Target, the DUF4258 domain-containing protein from Methanothrix: MSESPCPFSLQESLFGFKRSPFMPEELIRAMRSLILQGRIAFTDHARIRMFERCIESNAVIDLILKGEIIERYTESTPCPSALILGPIENHACHVVAALCRDRVKIITVYWPDEEEWLDSRKRRCK

Starting nanobody, numbered sequentially along its chain: QVQLQESGGGLVQAGGSLRLSCAASGNISSIPLMGWYRQAPGKEREFVAGIRRNRALTADSVKGRFTISRDNAKNTVYLQMNSLKPEDTAVYYCAAGRQRTPMDYWGQGTQVTVSS

The predicted pose of the binder on its target:
Amino acid sequence: MSESPCPFSLQESLFGFKRSPFMPEELIRAMRSLILQGRIAFTDHARIRMFERCIESNAVIDLILKGEIIERYTESTPCPSALILGPIENHACHVVAALCRDRVKIITVYWPDEEEWLDSRKRRCK
Amino acid sequence: QVQLQESGGGLVQAGGSLRLSCAASGNISSIPLMGWYRQAPGKEREFVAGIRRNRALTADSVKGRFTISRDNAKNTVYLQMNSLKPEDTAVYYCAAGRQRTPMDYWGQGTQVTVSS
């Protein structure tokens, strides 16, 4: 997972954005649809991060079903992905999930570092 | 305040086996997670295997060849490494973590060298 540039240097509200095939609401709805069909996979990286943090698969699934997209990575590989914020056991948690044609792939899971994130939502500069 | 001491590393021929041990001491009453990481020269440290209570996870790269186990009476974890390959050559680190945080405690490492 790579961090995006400082928010003030990226203008996503203009031209390219309005031609995006997925608005945040459409993206999360598509992910949820696949998850409810059981079409979800965890990468080796994600499984390791979850194991290290004592996070179960059910908690990640629930987070996606109830959480909120706070960043989108439409140019990411292997599939367009998003950073989803939600609580796990009363702690803010970040899940990066990719919307692939046949399934949602969980890329990584972590507890946001307050030195890197304001209110777990906005990246801090520097 | 936890000390981790690795042992069992060494030189072995490809196809051979080694068993690493990691003994934990100090304030260990609430250390649910222990595991093994490795770092080859010029590469980032990577997860190998971990155990929490009786649940284990093994990285895909060593699945089927390495097995982690834990002796709670001795506060020791073991990594049984079979069918060793030259690409398994690395310094192997024992690590331990409390719930919810990344690994908090690390050993000094033990060298494993697999010759072809």
């Amino acid at each position: 997972m790579s961090e995006s540039p400082c928010p003030f240097s990226l203008q996503e509200s203009l031209f390219g954005f309005k031609r995006s095939p997925f608005m945040p609401e459409e993206l999360i709805r598509a992910m949820r649809s696949l998850i409810l069909q059981g079409r979800i996979a965890f990468t080796d990286h994600a499984r390791i991060r979850m194991f290290e943090r004592c996070i179960e698969s059910n908690a990640v699934i629930d987070l996606i079903l109830k959480g909120e997209i706070i960043e989108r990575y439409t140019e990411s590989t292997p599939c367009p992905s998003a950073l989803i914020l939600g609580p796990i056991e009363n702690h803010a948690c970040h899940v990066v999930a990719a919307l692939c044609r046949d399934r949602v792939k969980i890329i990584t899971v972590y507890w946001p570092d307050e030195e890197e994130w304001l209110d777990s939502r906005k990246r801090r500069c520097k | 305040q936890v000390q981790l001491q690795e042992s069992g590393g060494g030189l072995v021929q490809a196809g051979g086996s080694l068993r690493l041990s990691c003994a934990a001491s100090g304030n260990i009453s609430s250390i649910p997670l222990m595991g093994w990481y490795r770092q080859a020269p010029g590469k980032e440290r990577e997860f190998v295997a971990g155990i929490r209570r009786n649940r284990a996870l093994t990285a895909d790269s060593v699945k089927g060849r390495f097995t982690i186990s834990r002796d709670n009476a001795k506060n020791t974890v073991y990594l049984q490494m079979n069918s060793l390959k030259p690409e398994d050559t690395a310094v192997y680190y024992c690590a331990a973590g409390r719930q919810r945080t990344p690994m908090d405690y690390w050993g000094q490492g033990t060298q494993v060298t697999v010759s072809s």

All structures and binding outcomes here were predicted by computer rather than measured.

## Variant 1

What I51->M/P102->W produced was weaker predicted binding than that of the starting design, the first reference. Binder position 51, in CDR2, only grazed target F51 with either side chain. In CDR3, P102 had made no lasting contact, whereas tryptophan lay against target R53. Binder R52 also gained a hydrogen bond to the backbone of target E52. These gains did not explain the decline, and the edits were dropped.

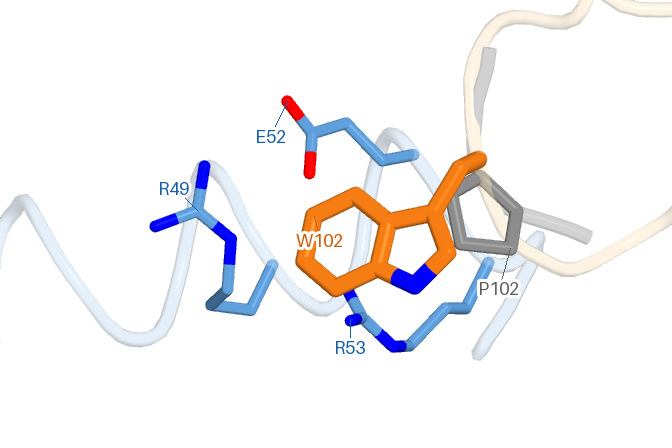
P102->W near target R49, E52 and R53, with the old side chain in gray, the new one in orange and target residues in blue. The close-ups each come from a single predicted structure, whose polar contacts are dashed; the description keeps to bonds found in a majority of the models.

## Variant 2

For the I51->Q variant, predicted binding stayed about the same. Glutamine, like isoleucine, only brushed target F51, while binder R52 gained a hydrogen bond to that residue's backbone. So marginal a contact apparently tolerated a polar side chain without profiting from it. The reference kept I51.

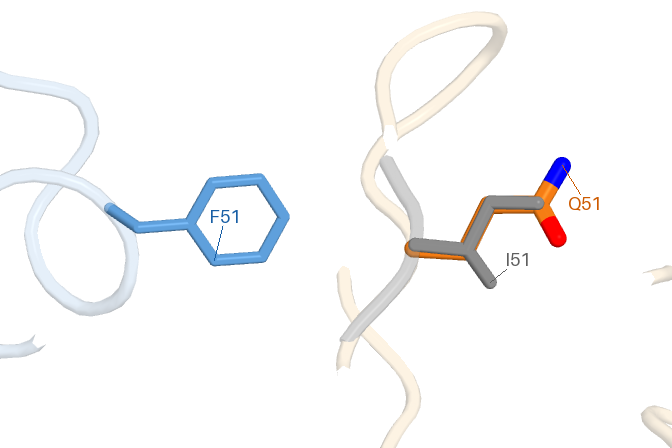
I51->Q beside target F51.

## Variant 3

With L57->R, predicted binding fell sharply. This CDR2 leucine had rested on I48 and F51, a hydrophobic patch on a target helix, and the variant could not be placed reliably on the target. A long, charged side chain was probably a poor substitute on this nonpolar surface. L57 stayed.

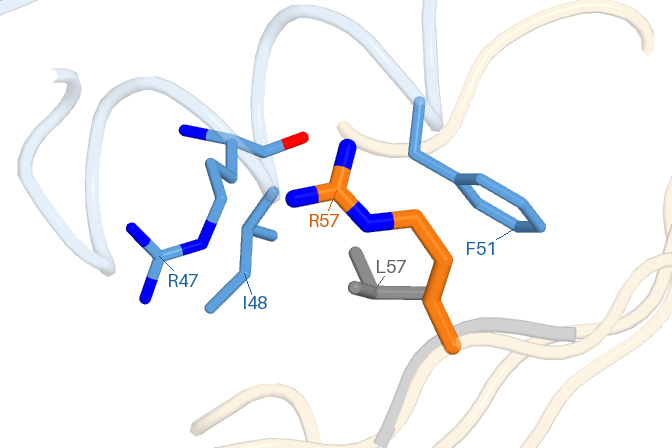
L57->R overlaid on the reference pose, near target R47, I48 and F51.

## Variant 4

The prediction for T101->H/P102->Y was weaker binding than the reference. In CDR3, T101 had scarcely reached target E52, whereas histidine met target W111. Tyrosine at 102 leaned on target R53, as tryptophan had. Both variants with an aromatic residue at 102 had now lost ground despite that contact, suggesting a cost to bulk there, although each carried a second edit. The pair was discarded.

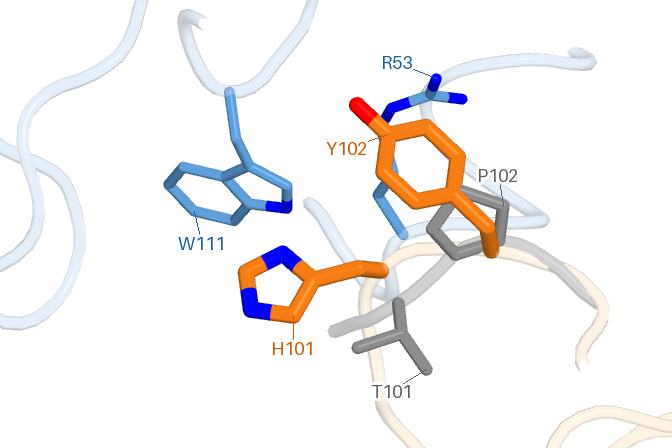
T101->H/P102->Y with target R53 and W111.

## Variant 5

Once G50->F was made, the binder was expected to grip the target far more loosely. G50, in CDR2, had sat at the edge of contact with target F51, and phenylalanine left the complex without a dependable model. Glycine may have provided clearance that a large ring took away, and it was retained.

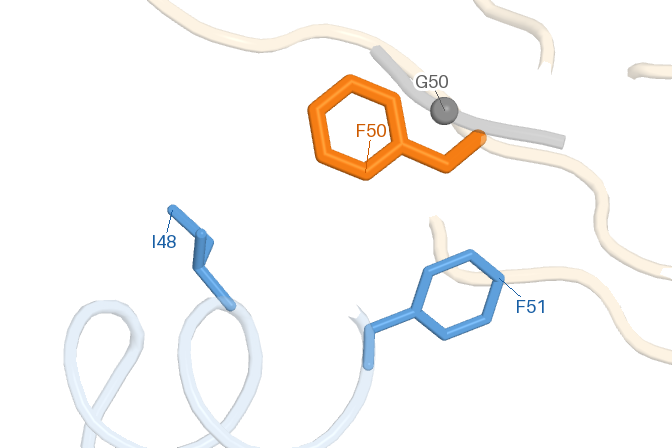
G50->F near target I48 and F51.

## Variant 6

With L33->Y/R100->F, the complex was predicted to form more readily. Tyrosine in CDR1 preserved leucine's contacts with target F51 and E52. In CDR3, R100 had formed a salt bridge with target E89 and had both touched target W111 and hydrogen-bonded to its backbone. Phenylalanine gave up the polar interactions and settled against target E89, H91 and W111, where the neighboring rings plausibly suited an aromatic partner.

Elsewhere, binder P32 reached target C54, binder R55 met target F51, and binder R52 hydrogen-bonded to the F51 backbone. Binder D60 lost its packing against target D44 and its salt bridge with target R47. Neither edit could be credited alone, and both entered the new reference.

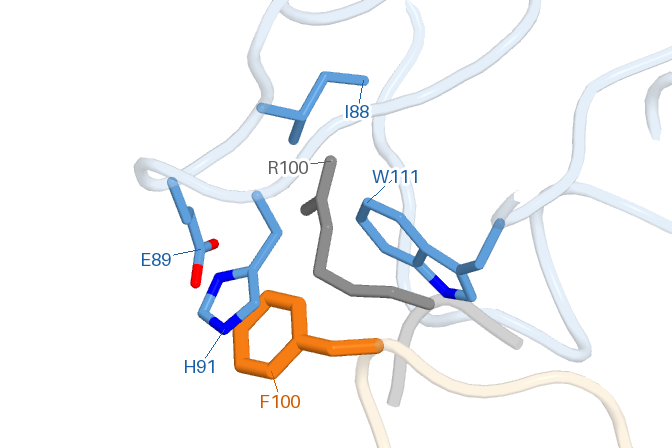
R100->F with target I88, E89, H91 and W111, the old binder overlaid on the new pose.

## Variant 7

Y33->W/I51->W produced much weaker predicted binding. W33 still lay on target F51 and E52, and W51 remained marginal to target F51, but binder R55 lost its contact with that residue. So small a change in contacts hardly explained the drop, although the larger rings may have strained the binder's loops. The reference was unchanged.

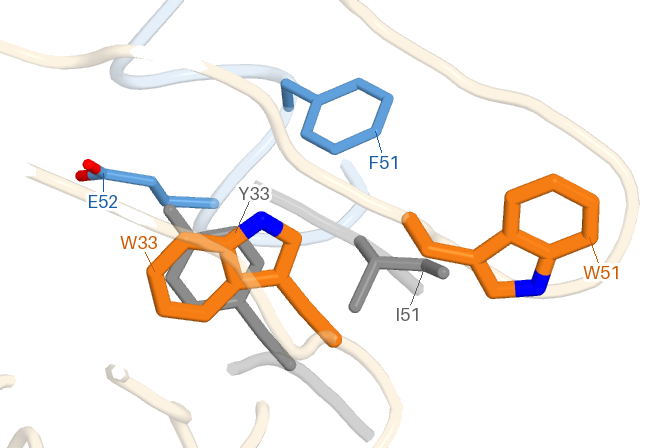
Y33->W/I51->W beside target F51 and E52.

## Variant 8

For the Y33->R/F100->E variant, binding probably deteriorated. R33 hydrogen-bonded to the backbone of target F51 and E52 and lay along F51 and C54. E100 abandoned phenylalanine's packing and brought a negative charge close to target E89, a likely source of repulsion. The binder shifted, gaining contacts through F47, L57 and D60 but losing some through P32, R52 and R55. Neither edit was kept.

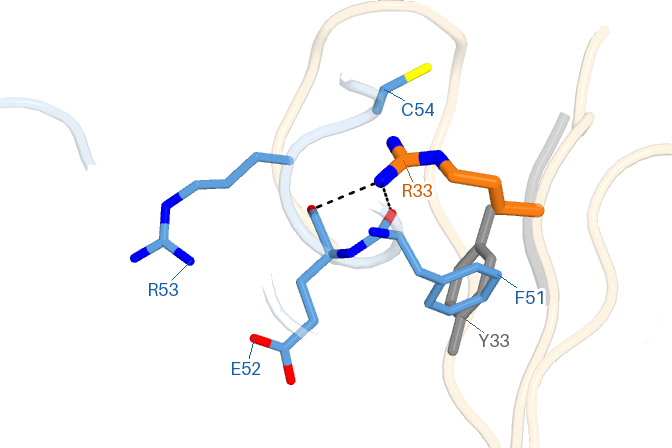
Y33->R with target F51, E52, R53 and C54, the old binder overlaid on the new pose.

## Variant 9

Predicted binding dropped steeply with L57->I, and no trustworthy pose emerged. Isoleucine matches leucine in size and is similarly hydrophobic, but it branches closer to the backbone. The patch formed by target I48 and F51 therefore seemed to require a particular shape as well as a nonpolar partner. L57 remained.

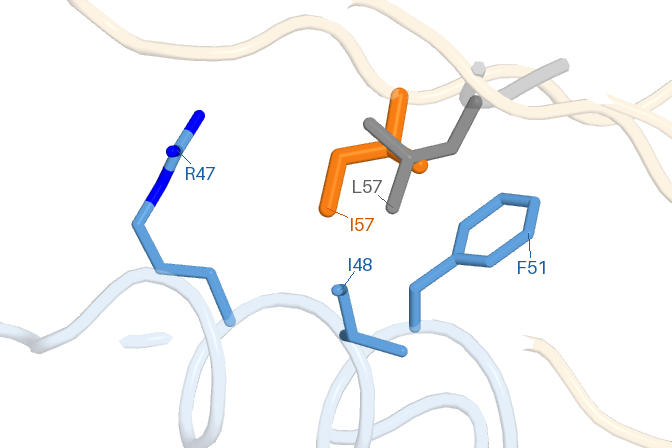
L57->I near target R47, I48 and F51.

## Variant 10

R52->A/L57->F was computed to bind far more weakly than the reference, with no reliable placement on the target. Binder R52, in CDR2, had lain across target F51 and C54, hydrogen-bonded to the F51 backbone and formed a salt bridge with target E56. Alanine had neither the reach nor the charge for that role, while phenylalanine put a larger group in leucine's site on target I48 and F51. Either could have been responsible, and both were dropped.

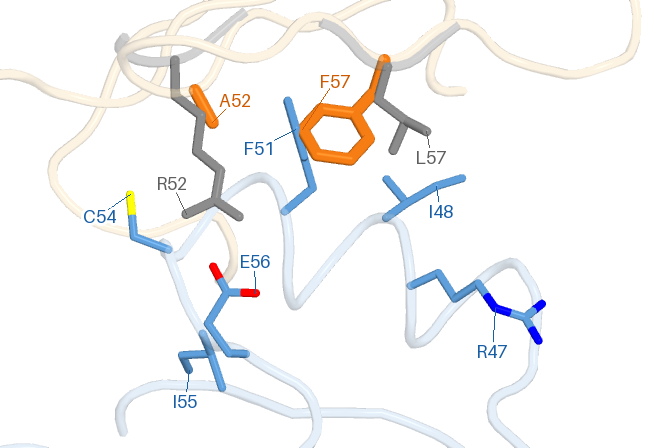
R52->A/L57->F overlaid on the reference pose, near target R47, I48, F51, C54 and E56.

## Variant 11

Once P102->S was made, the binder was predicted to hold the target much more loosely. In this reference, P102 rested against target D113, and the serine variant gave no convincing complex. Proline restricts the backbone, so replacing it may have loosened CDR3 with nothing in this background to compensate. The edit was not adopted.

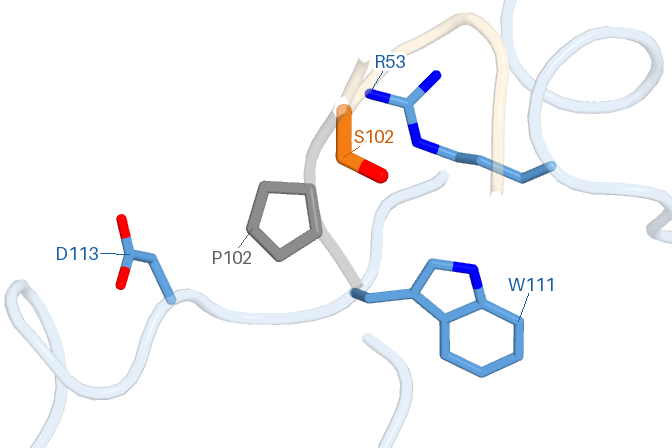
P102->S overlaid on the reference pose, near target R53, W111 and D113.

## Variant 12

With D104->Y, the modelled complex formed more readily. The CDR3 aspartate had made no persistent contact, whereas tyrosine lay against target E52 and hydrogen-bonded to it. Binder M103 lost its own contact with E52. Tyrosine probably suited this acidic residue by combining reach, a broad ring and a hydroxyl donor, and the edit also removed a negative charge from the loop. This variant became the reference.

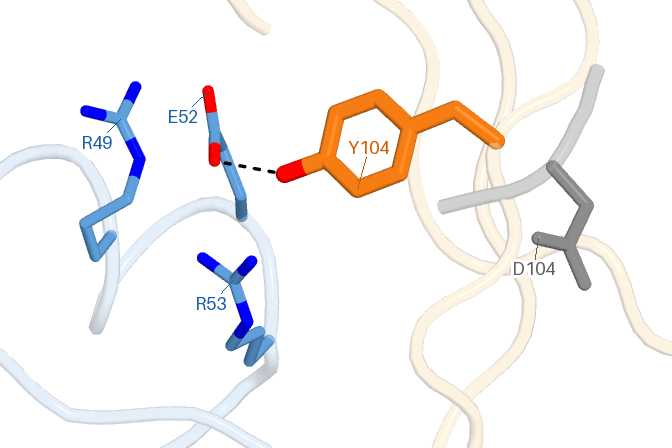
D104->Y with target R49, E52 and R53.

## Variant 13

What G50->D/L57->F produced was a large loss of predicted binding, and the pose became uncertain. Aspartate added bulk and charge where glycine had just skirted target F51, and phenylalanine again replaced the leucine on target I48 and F51. The result fitted tight spatial limits at both binder positions, without distinguishing their effects. Both edits were discarded.

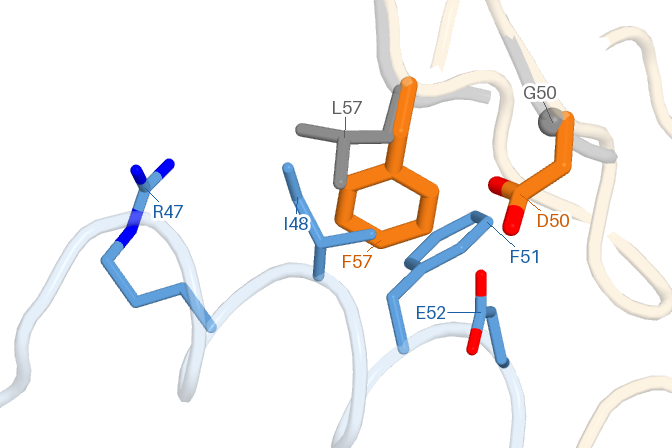
G50->D/L57->F overlaid on the reference pose, near target R47, I48, F51 and E52.

## Variant 14

For the Y33->Q/Y104->P variant, binding was expected to weaken. Q33 still touched target F51 but exchanged packing on target E52 for a hydrogen bond to its backbone. P104 lost tyrosine's hold on E52 altogether. Binder F47, L57 and Q99 gained contacts, while F100 parted from target E89 and P102 from target D113. The gains apparently could not replace the tyrosines, which both stayed.

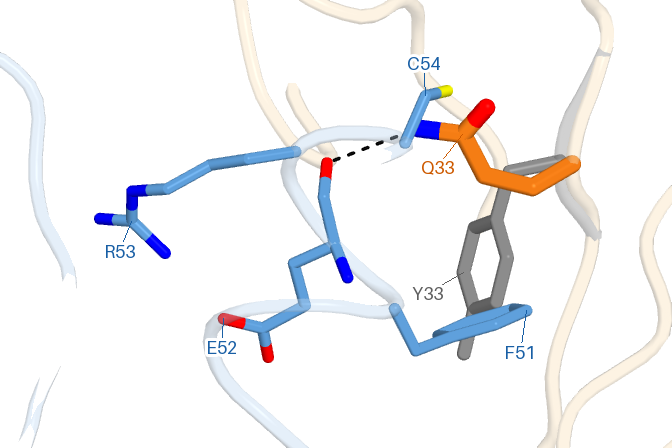
Y33->Q with target F51, E52, R53 and C54, the old binder overlaid on the new pose.

## Variant 15

With L57->V/Y104->M, predicted binding went down markedly. The shorter valine retained target F51 but no longer reached I48. Methionine, lacking a hydroxyl, made no stable contact in place of tyrosine's with target E52. Binder R52 gained a hydrogen bond to the backbone of target M50, probably too little to offset losses at both sites. The reference stood.

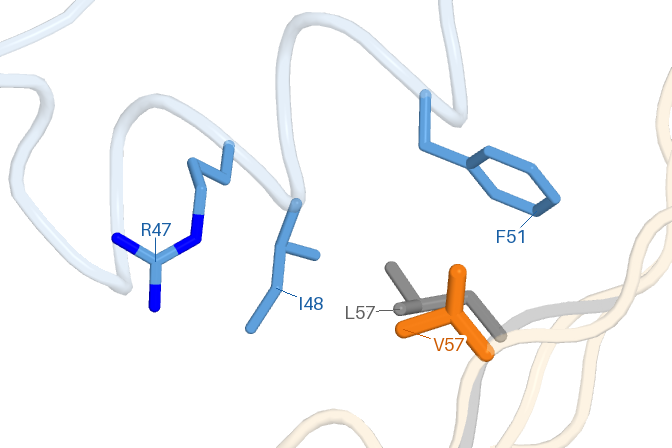
L57->V near target R47, I48 and F51.

## Variant 16

The prediction for Y33->R/F100->L was much weaker binding. R33 again hydrogen-bonded to the backbone of target F51 and E52 and touched F51 and C54. L100 kept only target E89, losing H91 and W111, which suggested that a flat ring covered this site better. The pose moved, adding contacts through binder F47, L57 and D60 but separating Y104 from target E52 and P102 from target D113. Neither edit was retained.

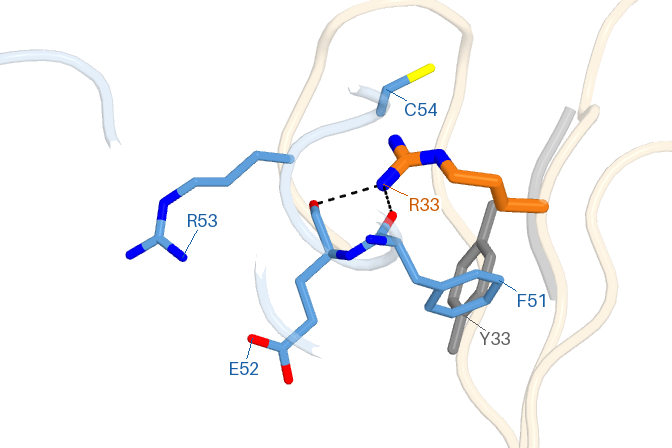
Y33->R with target F51, E52, R53 and C54, the old binder overlaid on the new pose.

## Variant 17

Once Y33->K/Y104->R was made, the expected grip on the target was far looser. K33 touched target F51, E52 and C54 and hydrogen-bonded to the E52 backbone, but R104 found no steady partner. Positive charge thus produced no salt bridge with the acidic E52. The binder shifted: its F47 and R52 gained contacts and its R53 paired with target E56, while P102 left target D113. Both tyrosines were kept.

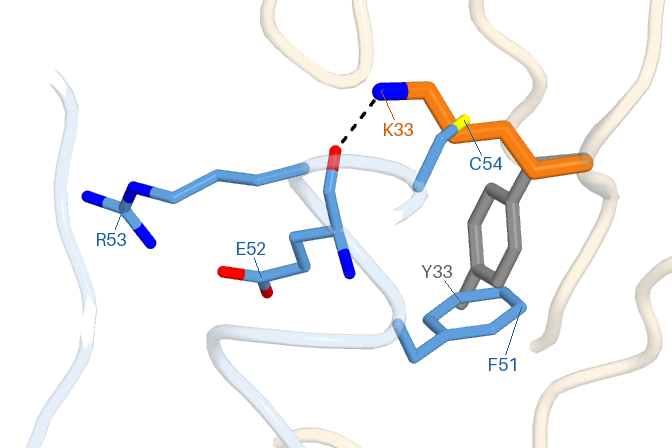
Y33->K with target F51, E52, R53 and C54, the old binder overlaid on the new pose.

## Variant 18

With G97->L/P102->S, the complex was predicted to form more readily. G97, in CDR3, had made no consistent contact, whereas leucine lay against target E52 and R53. S102 traded proline's contact with target D113 for hydrogen bonds to target R53 and the backbone of target W111. Binder Y104 also gained a hydrogen bond to target R53.

P102->S alone had sharply weakened predicted binding in an earlier reference, so its effect appeared to depend on context. L97, Y104 or both may have steadied the loop enough for serine to reach its partners, although no variant tested G97->L alone. Both edits were carried forward.

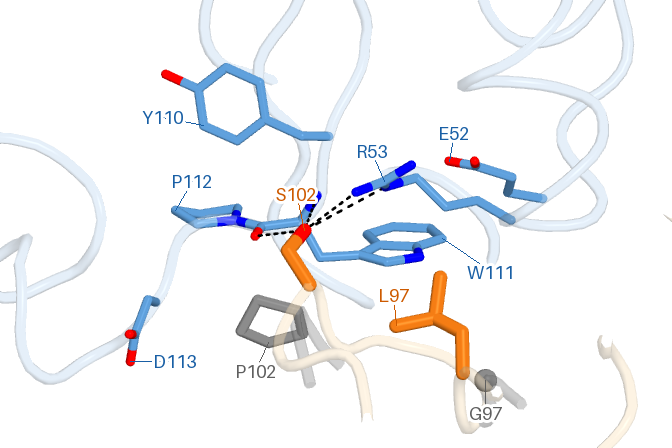
G97->L/P102->S with target E52, R53, W111 and D113.

## What the predictions favored

The best design was variant 18, carrying L33->Y/G97->L/R100->F/P102->S/D104->Y. It had a confidently modelled interface and far stronger predicted binding than the starting nanobody.

Final sequence: QVQLQESGGGLVQAGGSLRLSCAASGNISSIPYMGWYRQAPGKEREFVAGIRRNRALTADSVKGRFTISRDNAKNTVYLQMNSLKPEDTAVYYCAALRQFTSMYYWGQGTQVTVSS

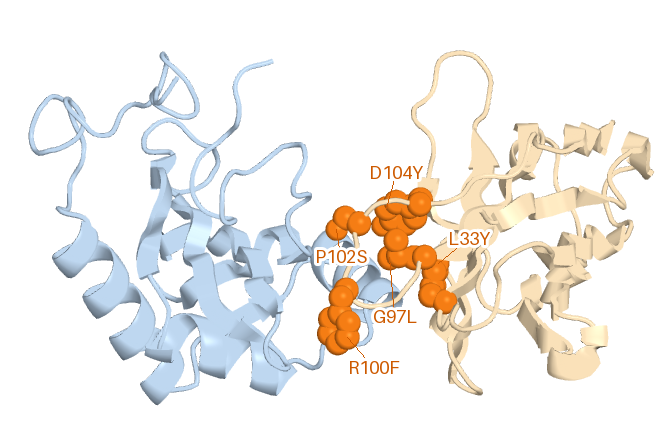
The final complex, with the target in pale blue, the binder in pale orange and side chains that differ from the start as orange spheres.

The predictions favored close coverage of the target helix bearing I48, F51, E52 and R53. Binder L57 fitted I48 and F51, supported by framework F47 on I48 and by R55 on F51. A long, positive side chain at binder 52 spanned target F51, C54 and E56. Tyrosines at binder 33, 37 and 104 surrounded target E52, the first by packing and the others with hydrogen bonds. In CDR3, the preferred combination was an aromatic F100 against target E89, H91 and W111, a nonpolar L97 against target E52 and R53, and a small, polar S102 bonding to target R53 and W111.

The predictions argued against replacing binder L57, even conservatively, adding a side chain at G50, or introducing S102 without its supporting neighbors. Variants with a charged residue at 33, an acid at 100, an aromatic residue at 102 or a replacement for Y104 also fared worse, though always alongside another edit. Additional contacts often accompanied weaker predicted binding, so the favored edits were those that extended the interface while preserving the fit around target F51 and E52.